# Side-chain replacements in an antibody Fv against a bacterial LAGLIDADG protein

The target was a bacterial homing endonuclease LAGLIDADG domain-containing protein, possibly just one domain of it.

Target: MSSDKPSGADNQQGRLEAYLSGFADGEGSFSVGITRRSDLAFGFQLIHEFRVSQNAERSTVLEYFRDVLKCGRIVINDRHRMSDKTLVFVVRRRRDLLDHVIPFFERNPLLSDKQQTFVSFATIVQAMAEKVHLEYEGFVQLVRLAFTMNANGAYRKWKMSDVIGVQNPQRLYAEHLDW

Starting Fv, numbered sequentially along each chain: VH: EVKLHQSGAELVNPGASVKISCKAPGYTFTYFYMEWVKQRPGHGLEWIGEIILKVGITNYNEKFKDKATFTADTSSNTAYMQLSSLTSDDSAVYYCAKFFGYYWGQGTTVTVSS VL: DIELTQSPSSMYASLGERVTITCKASQDVSYHANWFQQKPGKSPKTLIYHSSNLMDGVPSRFSGSGSGQDYSLIISSLEFEDMGIYYCLQYGEGSYTFGGGTKLELK

The two are predicted to dock like this:
Amino acid sequence: MSSDKPSGADNQQGRLEAYLSGFADGEGSFSVGITRRSDLAFGFQLIHEFRVSQNAERSTVLEYFRDVLKCGRIVINDRHRMSDKTLVFVVRRRRDLLDHVIPFFERNPLLSDKQQTFVSFATIVQAMAEKVHLEYEGFVQLVRLAFTMNANGAYRKWKMSDVIGVQNPQRLYAEHLDW
Amino acid sequence: EVKLHQSGAELVNPGASVKISCKAPGYTFTYFYMEWVKQRPGHGLEWIGEIILKVGITNYNEKFKDKATFTADTSSNTAYMQLSSLTSDDSAVYYCAKFFGYYWGQGTTVTVSS
Amino acid sequence: DIELTQSPSSMYASLGERVTITCKASQDVSYHANWFQQKPGKSPKTLIYHSSNLMDGVPSRFSGSGSGQDYSLIISSLEFEDMGIYYCLQYGEGSYTFGGGTKLELK
Repeated sequence: MSSDKPSGADNQQGRLEAYLSGFADGEGSFSVGITRRSDLAFGFQLIHEFRVSQNAERSTVLEYFRDVLKCGRIVINDRHRMSDKTLVFVVRRRRDLLDHVIPFFERNPLLSDKQQTFVSFATIVQAMAEKVHLEYEGFVQLVRLAFTMNANGAYRKWKMSDVIGVQNPQRLYAEHLDW
Repeated sequence: EVKLHQSGAELVNPGASVKISCKAPGYTFTYFYMEWVKQRPGHGLEWIGEIILKVGITNYNEKFKDKATFTADTSSNTAYMQLSSLTSDDSAVYYCAKFFGYYWGQGTTVTVSS
Repeated sequence: DIELTQSPSSMYASLGERVTITCKASQDVSYHANWFQQKPGKSPKTLIYHSSNLMDGVPSRFSGSGSGQDYSLIISSLEFEDMGIYYCLQYGEGSYTFGGGTKLELK
């Protein structure tokens, strides 16, 4: 019995948060995608997102995520063109991840192996907020960390060596060293 | 001018354990892997593995996964490597490092007696 | 499990001489090679990253080149302070791997 508050409203909020954390443990996804961007110094962009997917008839929980996290969008996944609509709650914006998603899961830890994925995810989001990825060493380190999140890169489109070697790192280094 | 600072030399008995510290400057190092490297005379440099100080995420060279254990104390910006079940093959200089900058520690000599 | 074969293992050279040290990887590492210098009694330091990029403050007589499996460190005109051991490193896939080192001594 960790709480000594007498309020029933506080107990109901804590139960809702624990339920959503458990739901995310089963159905949620913390990911750092890698997309080719020839306009960037290193040729690739790291794209972080938190997602929860449900078929449309069972999607009420997505509204609870949006209301409790106070951020994110609910979108239709159009991979299903006929009767099987899937809705996805998505948080991609770095400020929303830092201010709402990451603190929520720090208060309500995941209990599966997904907890380790969350820690790696949060580390990448926080490091990118500090602009670590704008220097070559930082970019290499964050790509290495991202590859450990998804079965050591087994499901990724790009090999790590393709990602960390595509562009001339000198260009961004010069821009970073403002006088 | 900014350096990684390692703990001092160790003389230890076979079968014992030793723990080496590496203090990093500033909190910005906490988002990077800290690398651990072994150097024996005539054997060059060997990568032992790495840790992210802020969160304790580790990767080990398979050769060393039963020999070395990495930990970190984020409040002091300090990484640790423990070497267990020491033998004469473990006598070496051990470094903490980042491979893309000026950040190599001064080294810690471990000597396993007899 | 990428192996790096570094050549030569040791050498003597005269002041002003052009020195070339090579590093051959067991597979393509796609420019993911760094070079380190270790002066006597000192810790290693990074000279070159990503095959050819000099760290700030490294003298311009140092250069790096290579691609695929084959990488070189070049000192265009050897100076007294260049004595020491030189190592290559690959960081292309998985674990880091060092070359065996090249001990450079003056004649």

Every structure and binding effect here was a computer's prediction, and none was measured.

## Mutant 1

All told, the VL p.Tyr91Phe mutant was predicted to bind far more weakly than the baseline (the best design so far, here the starting Fv). The tyrosine had hydrogen-bonded to target Tyr136 and packed against it and target Val140 and Ile164. Phenylalanine lacks the hydroxyl, which may have mattered, but the mutant could not be reliably positioned to check.

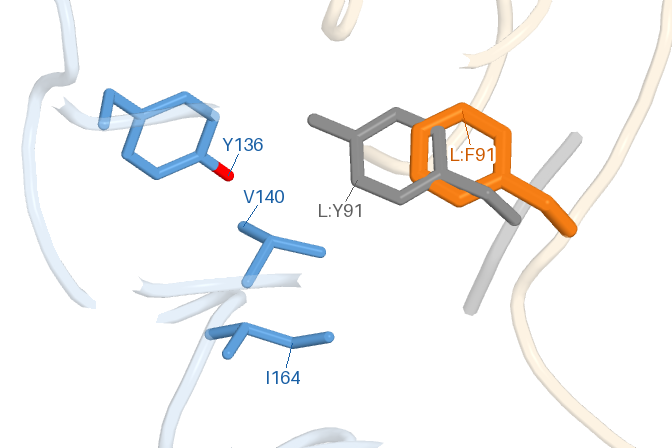
VL p.Tyr91Phe near target Tyr136, Val140 and Ile164, with the old side chain gray, the new one orange and target residues blue. These views use one predicted model apiece and draw its polar contacts as dashes; the description keeps to bonds found in a majority of the models.

## Mutant 2

Carrying VH p.Glu35Asp, VH p.Phe99Met, VL p.Asp56Ser and VL p.Tyr91Trp, this mutant was a far worse predicted binder than the baseline. Of the original residues, only VL Tyr91 had made substantial contact. Its bulkier substitute was therefore a suspect, but no dependable pose emerged and no replacement could be singled out.

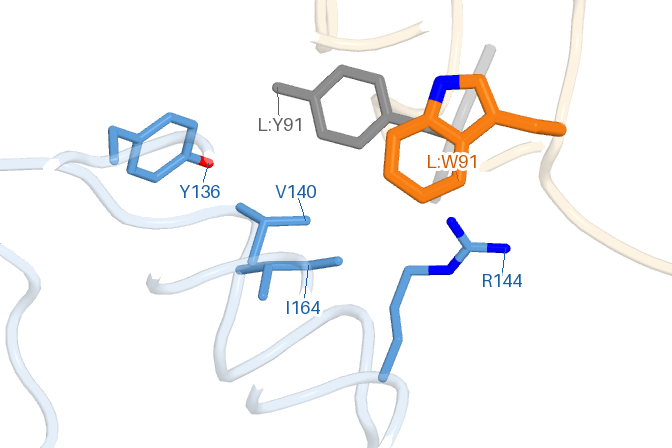
VL p.Tyr91Trp near target Tyr136, Val140, Arg144 and Ile164.

## Mutant 3

VH p.Phe99Tyr, VL p.His50Leu, VL p.Asp56Trp and VL p.Tyr96Gln together produced much looser computed binding than the baseline. VL His50 had hydrogen-bonded to target Tyr136, which a leucine side chain cannot do. VL Tyr96 had hydrogen-bonded to target Gln141 and leaned on target Arg144. The new pose was uncertain, leaving the cause unresolved.

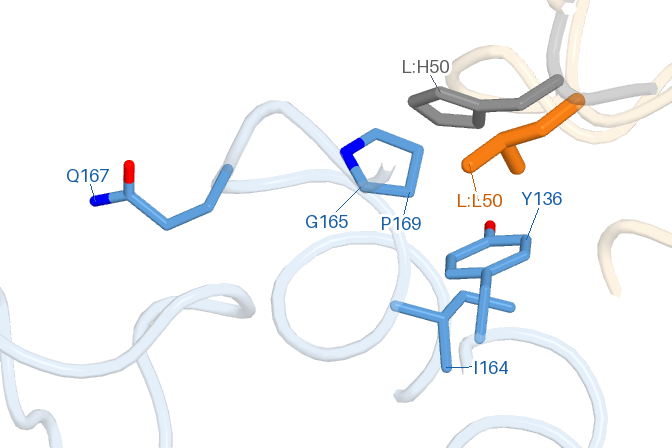
VL p.His50Leu, overlaid on the baseline pose, near target Tyr136, Gly165 and Pro169.

## Mutant 4

Predicted binding after VH p.Ile52Phe was far worse than the baseline's. The isoleucine had nestled against target Leu145. A ring is also hydrophobic, but perhaps did not fit among these particular neighbors; the modelled complex was too unreliable to tell.

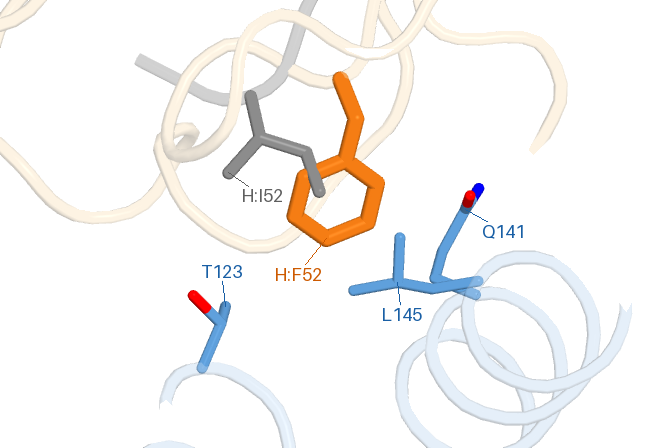
VH p.Ile52Phe near target Thr123, Gln141 and Leu145.

## Mutant 5

The VL p.His32Met mutant was predicted to bind more strongly, and became the baseline. Methionine retained histidine's packing against target Ser161, Ile164 and Gly165 while giving up hydrogen bonds to the backbone of the last two. VL Ser30 newly reached target Gly165, and VL Tyr31 reached target Val166 and Gln167, although VL Tyr91 lost some packing. The flexible, nonpolar side chain plausibly let its loop settle closer to the target.

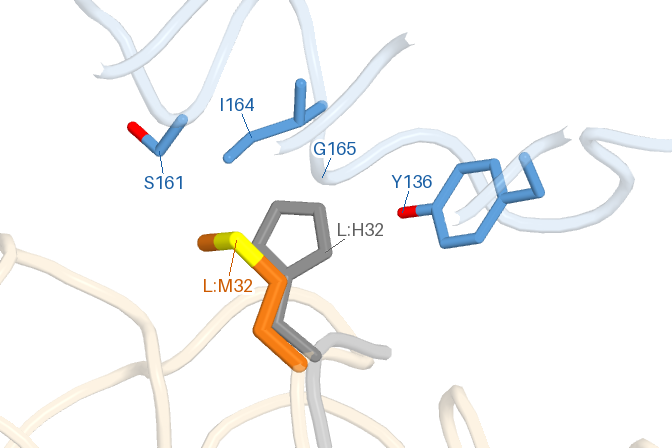
VL p.His32Met near target Ser161, Ile164 and Gly165.

## Mutant 6

With VH p.Ile57Val, VH p.Gly101Tyr, VL p.Ser30Gly and VL p.Tyr31Asp, the Fv was a much poorer predicted binder than the baseline. Three replacements shrank residues that had touched the target: VH Ile57 at target Val119 and Leu145, and the VL pair along target Gly165 to Gln167. Lost packing was a possible cause, but there was no trustworthy pose to confirm it.

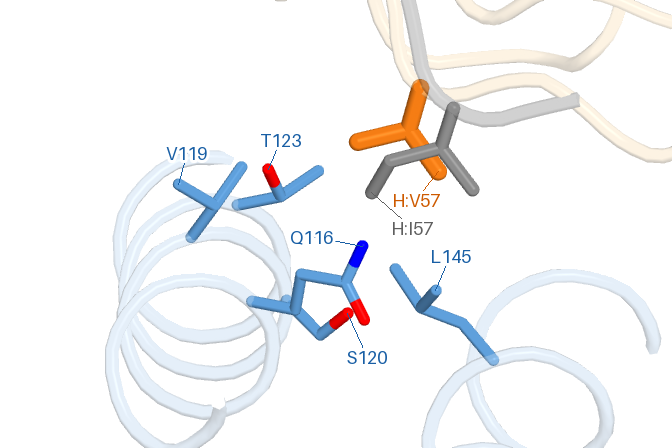
VH p.Ile57Val near target Val119, Ser120 and Leu145.

## Mutant 7

VL p.Tyr96Trp produced predicted binding roughly equivalent to the baseline's, and was not kept. In this baseline, the tyrosine had hydrogen-bonded to and packed against target Arg144; tryptophan made no lasting contact. VH Ile57's packing and VL Tyr91's hydrogen bond also disappeared. Possibly in compensation, VH Tyr33 met target Arg144, and VH Phe99 met target Val140 and Gln141.

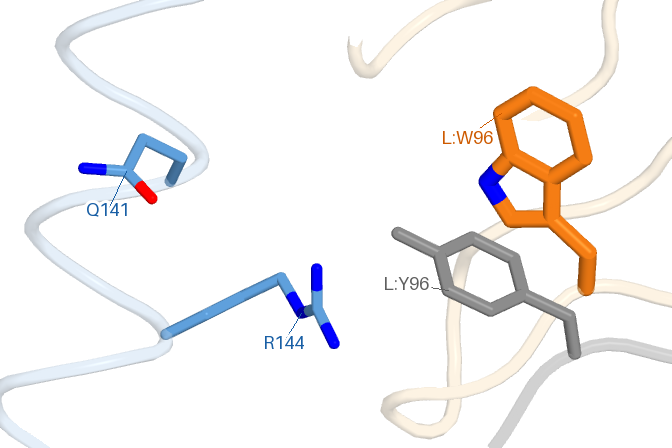
VL p.Tyr96Trp near target Gln141 and Arg144.

## Mutant 8

Modelled binding after VL p.Tyr31Ile was worse than the baseline's. Tyrosine had rested on target Val166 and Gln167, whereas the shorter isoleucine only grazed target Gly165, and VL Ser30 lost its contact too. Reach toward this target loop seemed to matter, despite gains elsewhere that included a salt bridge between VH Glu35 and target Arg144.

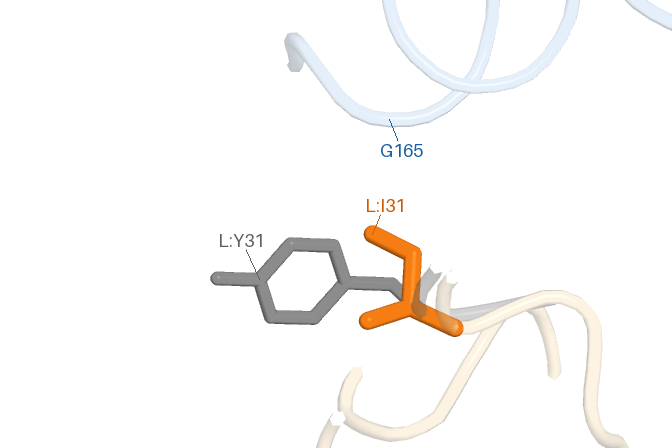
VL p.Tyr31Ile near target Gly165, with the old binder overlaid on the new pose.

## Mutant 9

All told, the VH p.Tyr33Asn mutant was expected to bind far more weakly than the baseline. Asparagine kept tyrosine's contact with target Gln141 and even added a hydrogen bond, but VH Ile57 came away from target Val119 and Leu145. The ring may have supported the surrounding hydrophobic packing in a way a small polar group could not.

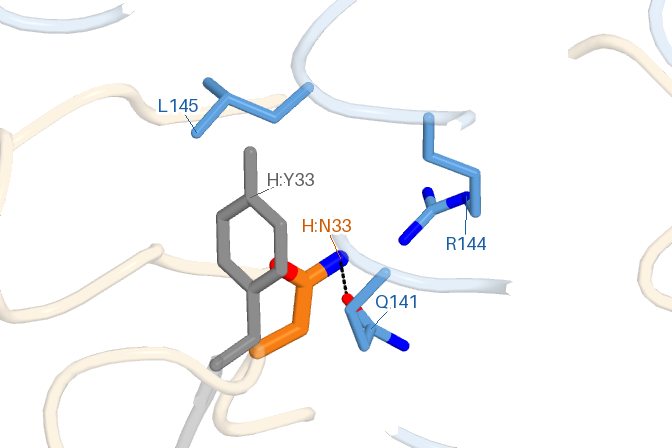
VH p.Tyr33Asn near target Gln141, Arg144 and Leu145.

## Mutant 10

The combination of VH p.Val55Leu, VH p.Phe100Lys, VL p.Met32Ser and VL p.Tyr96Trp was a far worse predicted binder than the baseline. No convincing pose was found. The tryptophan had been neutral alone, so suspicion fell more on losing VH Phe100's packing against target Tyr136 and Glu137, or VL Met32's against target Ser161, Ile164 and Gly165.

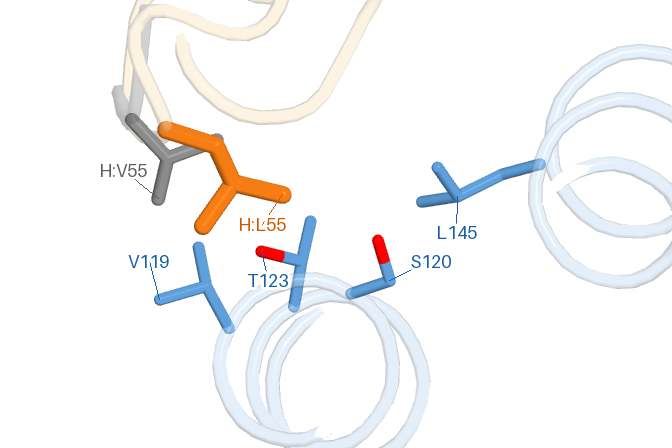
VH p.Val55Leu, overlaid on the baseline pose, near target Val119, Thr123 and Leu145.

## Mutant 11

VH p.Phe100Tyr produced looser predicted binding than the baseline. The ring stayed on target Glu137 but traded target Tyr136 for Val140 and Gln141, while VH Tyr31 gained a hydrogen bond to target Glu130. The added hydroxyl found no hydrogen-bond partner on the target, and burying it may have been costly.

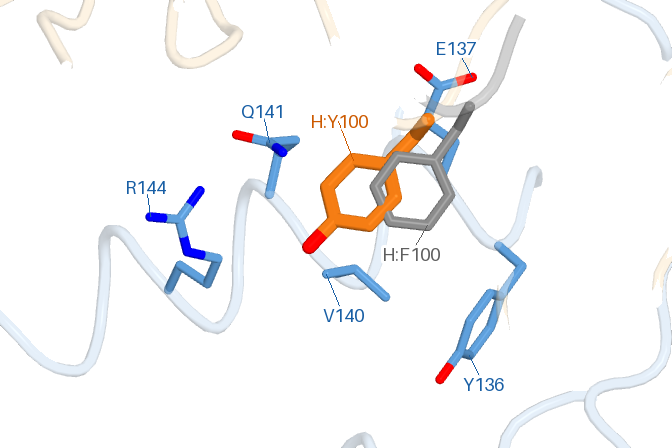
VH p.Phe100Tyr near target Tyr136, Glu137, Val140 and Gln141.

## Mutant 12

After VH p.Tyr33Leu, VH p.Asn59Gly, VL p.Tyr31His and VL p.Tyr49Asp, computed binding was far below the baseline's. Three tyrosines went at once, including VL Tyr49, a framework residue that had lain against target Tyr136. Replacing either of the other two had already been unfavorable, but the pose was doubtful and the effects inseparable.

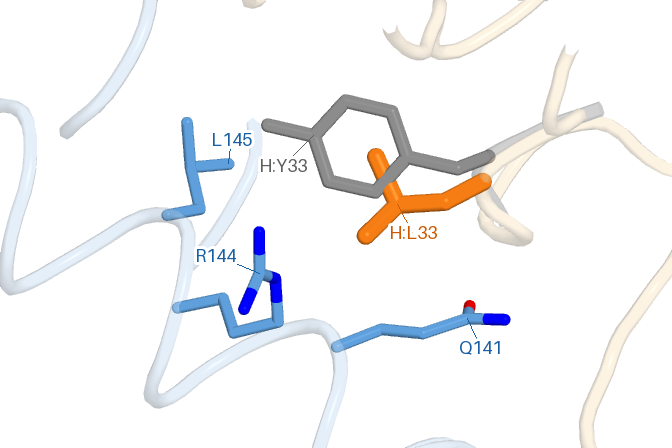
VH p.Tyr33Leu near target Gln141, Arg144 and Leu145.

## Mutant 13

The VH p.Tyr33Val mutant was predicted to bind much more weakly than the baseline. Valine still touched target Gln141, yet neighboring VH Phe32 lost target Val132, Glu137 and Gly138. As with asparagine, the losses appeared nearby, suggesting that a ring here helped seat the VH loops.

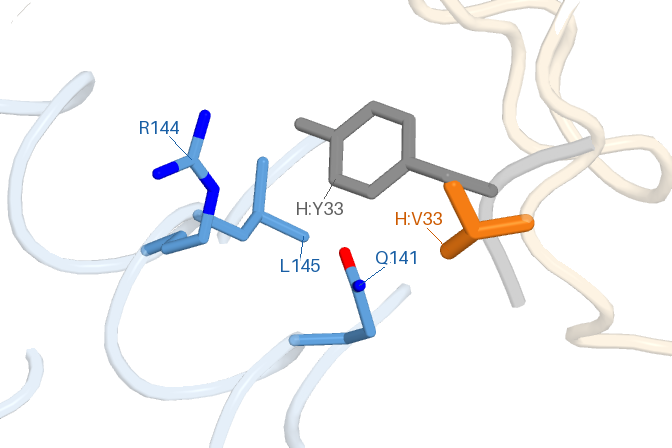
VH p.Tyr33Val near target Gln141, Arg144 and Leu145.

## Mutant 14

Combining VH p.Tyr33Phe, VH p.Ile52Phe, VH p.Ile57Leu and VL p.Tyr96Trp gave a far better predicted binder than the baseline, and all four were kept. The pose shifted. VH Phe33 packed against target Arg144 and Leu145, and its backbone hydrogen-bonded to target Gln141. VH Phe52 preserved the contact with target Leu145, VH Leu57 only brushed the target, and VL Trp96 had no persistent contact. VH Phe29 took over target Val132 from VH Phe32, and VH Tyr31 hydrogen-bonded to target Glu130.

No single replacement could be credited. VH Phe52 had fared very poorly alone in the starting Fv, so its value apparently depended on its surroundings.

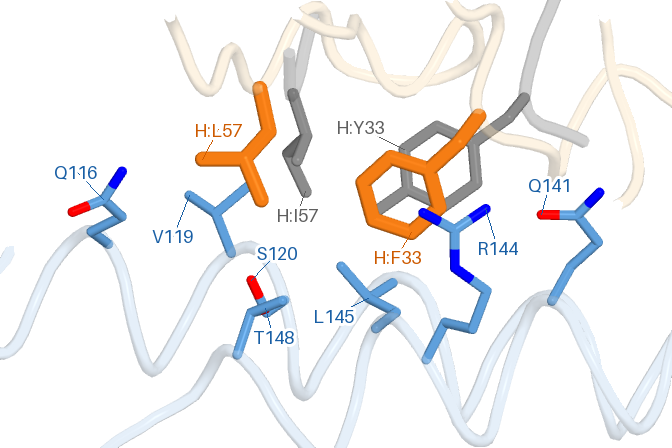
VH p.Ile57Leu and VH p.Tyr33Phe near target Val119, Gln141, Arg144 and Leu145.

## The resulting Fv

Mutant 14, which also carried VL p.His32Met, was the best overall, with a confidently modelled interface and far better predicted binding than the start.

Final Fv: VH: EVKLHQSGAELVNPGASVKISCKAPGYTFTYFFMEWVKQRPGHGLEWIGEIFLKVGLTNYNEKFKDKATFTADTSSNTAYMQLSSLTSDDSAVYYCAKFFGYYWGQGTTVTVSS VL: DIELTQSPSSMYASLGERVTITCKASQDVSYMANWFQQKPGKSPKTLIYHSSNLMDGVPSRFSGSGSGQDYSLIISSLEFEDMGIYYCLQYGEGSWTFGGGTKLELK

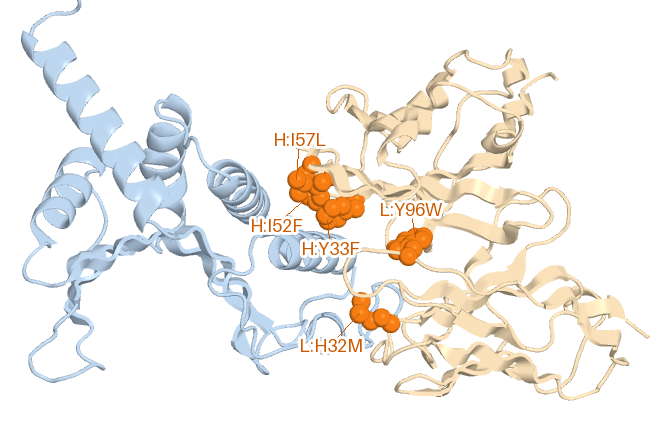
The whole final complex, with the target pale blue, the Fv pale orange and side chains differing from the start as orange spheres.

## What the predictions favored

The predictions favored a largely aromatic VH surface against the target's helices: a ring at VH 33 beside target Gln141, Arg144 and Leu145, hydrophobic VH 52 on target Leu145, and VH Phe99 and Phe100 around target Val140. VH Phe29, Tyr31 and Val55 extended the packing across target Val119 to Val132. Complementary charges completed the final interface, with VH Glu35 and Glu50 pairing with target Arg144, and VH Lys98 with target Glu137.

In VL, they favored methionine at position 32 against target Ser161 and Ile164, while VL Tyr49 and His50 supplied hydrogen bonds to target Asn168 and the Gly165 backbone.

They disfavored small side chains at VH 33, a hydroxyl on VH Phe100, isoleucine at VL 31 and phenylalanine at VL 91, although these VL positions made no notable contact in the final pose. An extra hydrogen bond did not make up for lost packing, and a replacement's effect alone did not always foretell its effect in combination.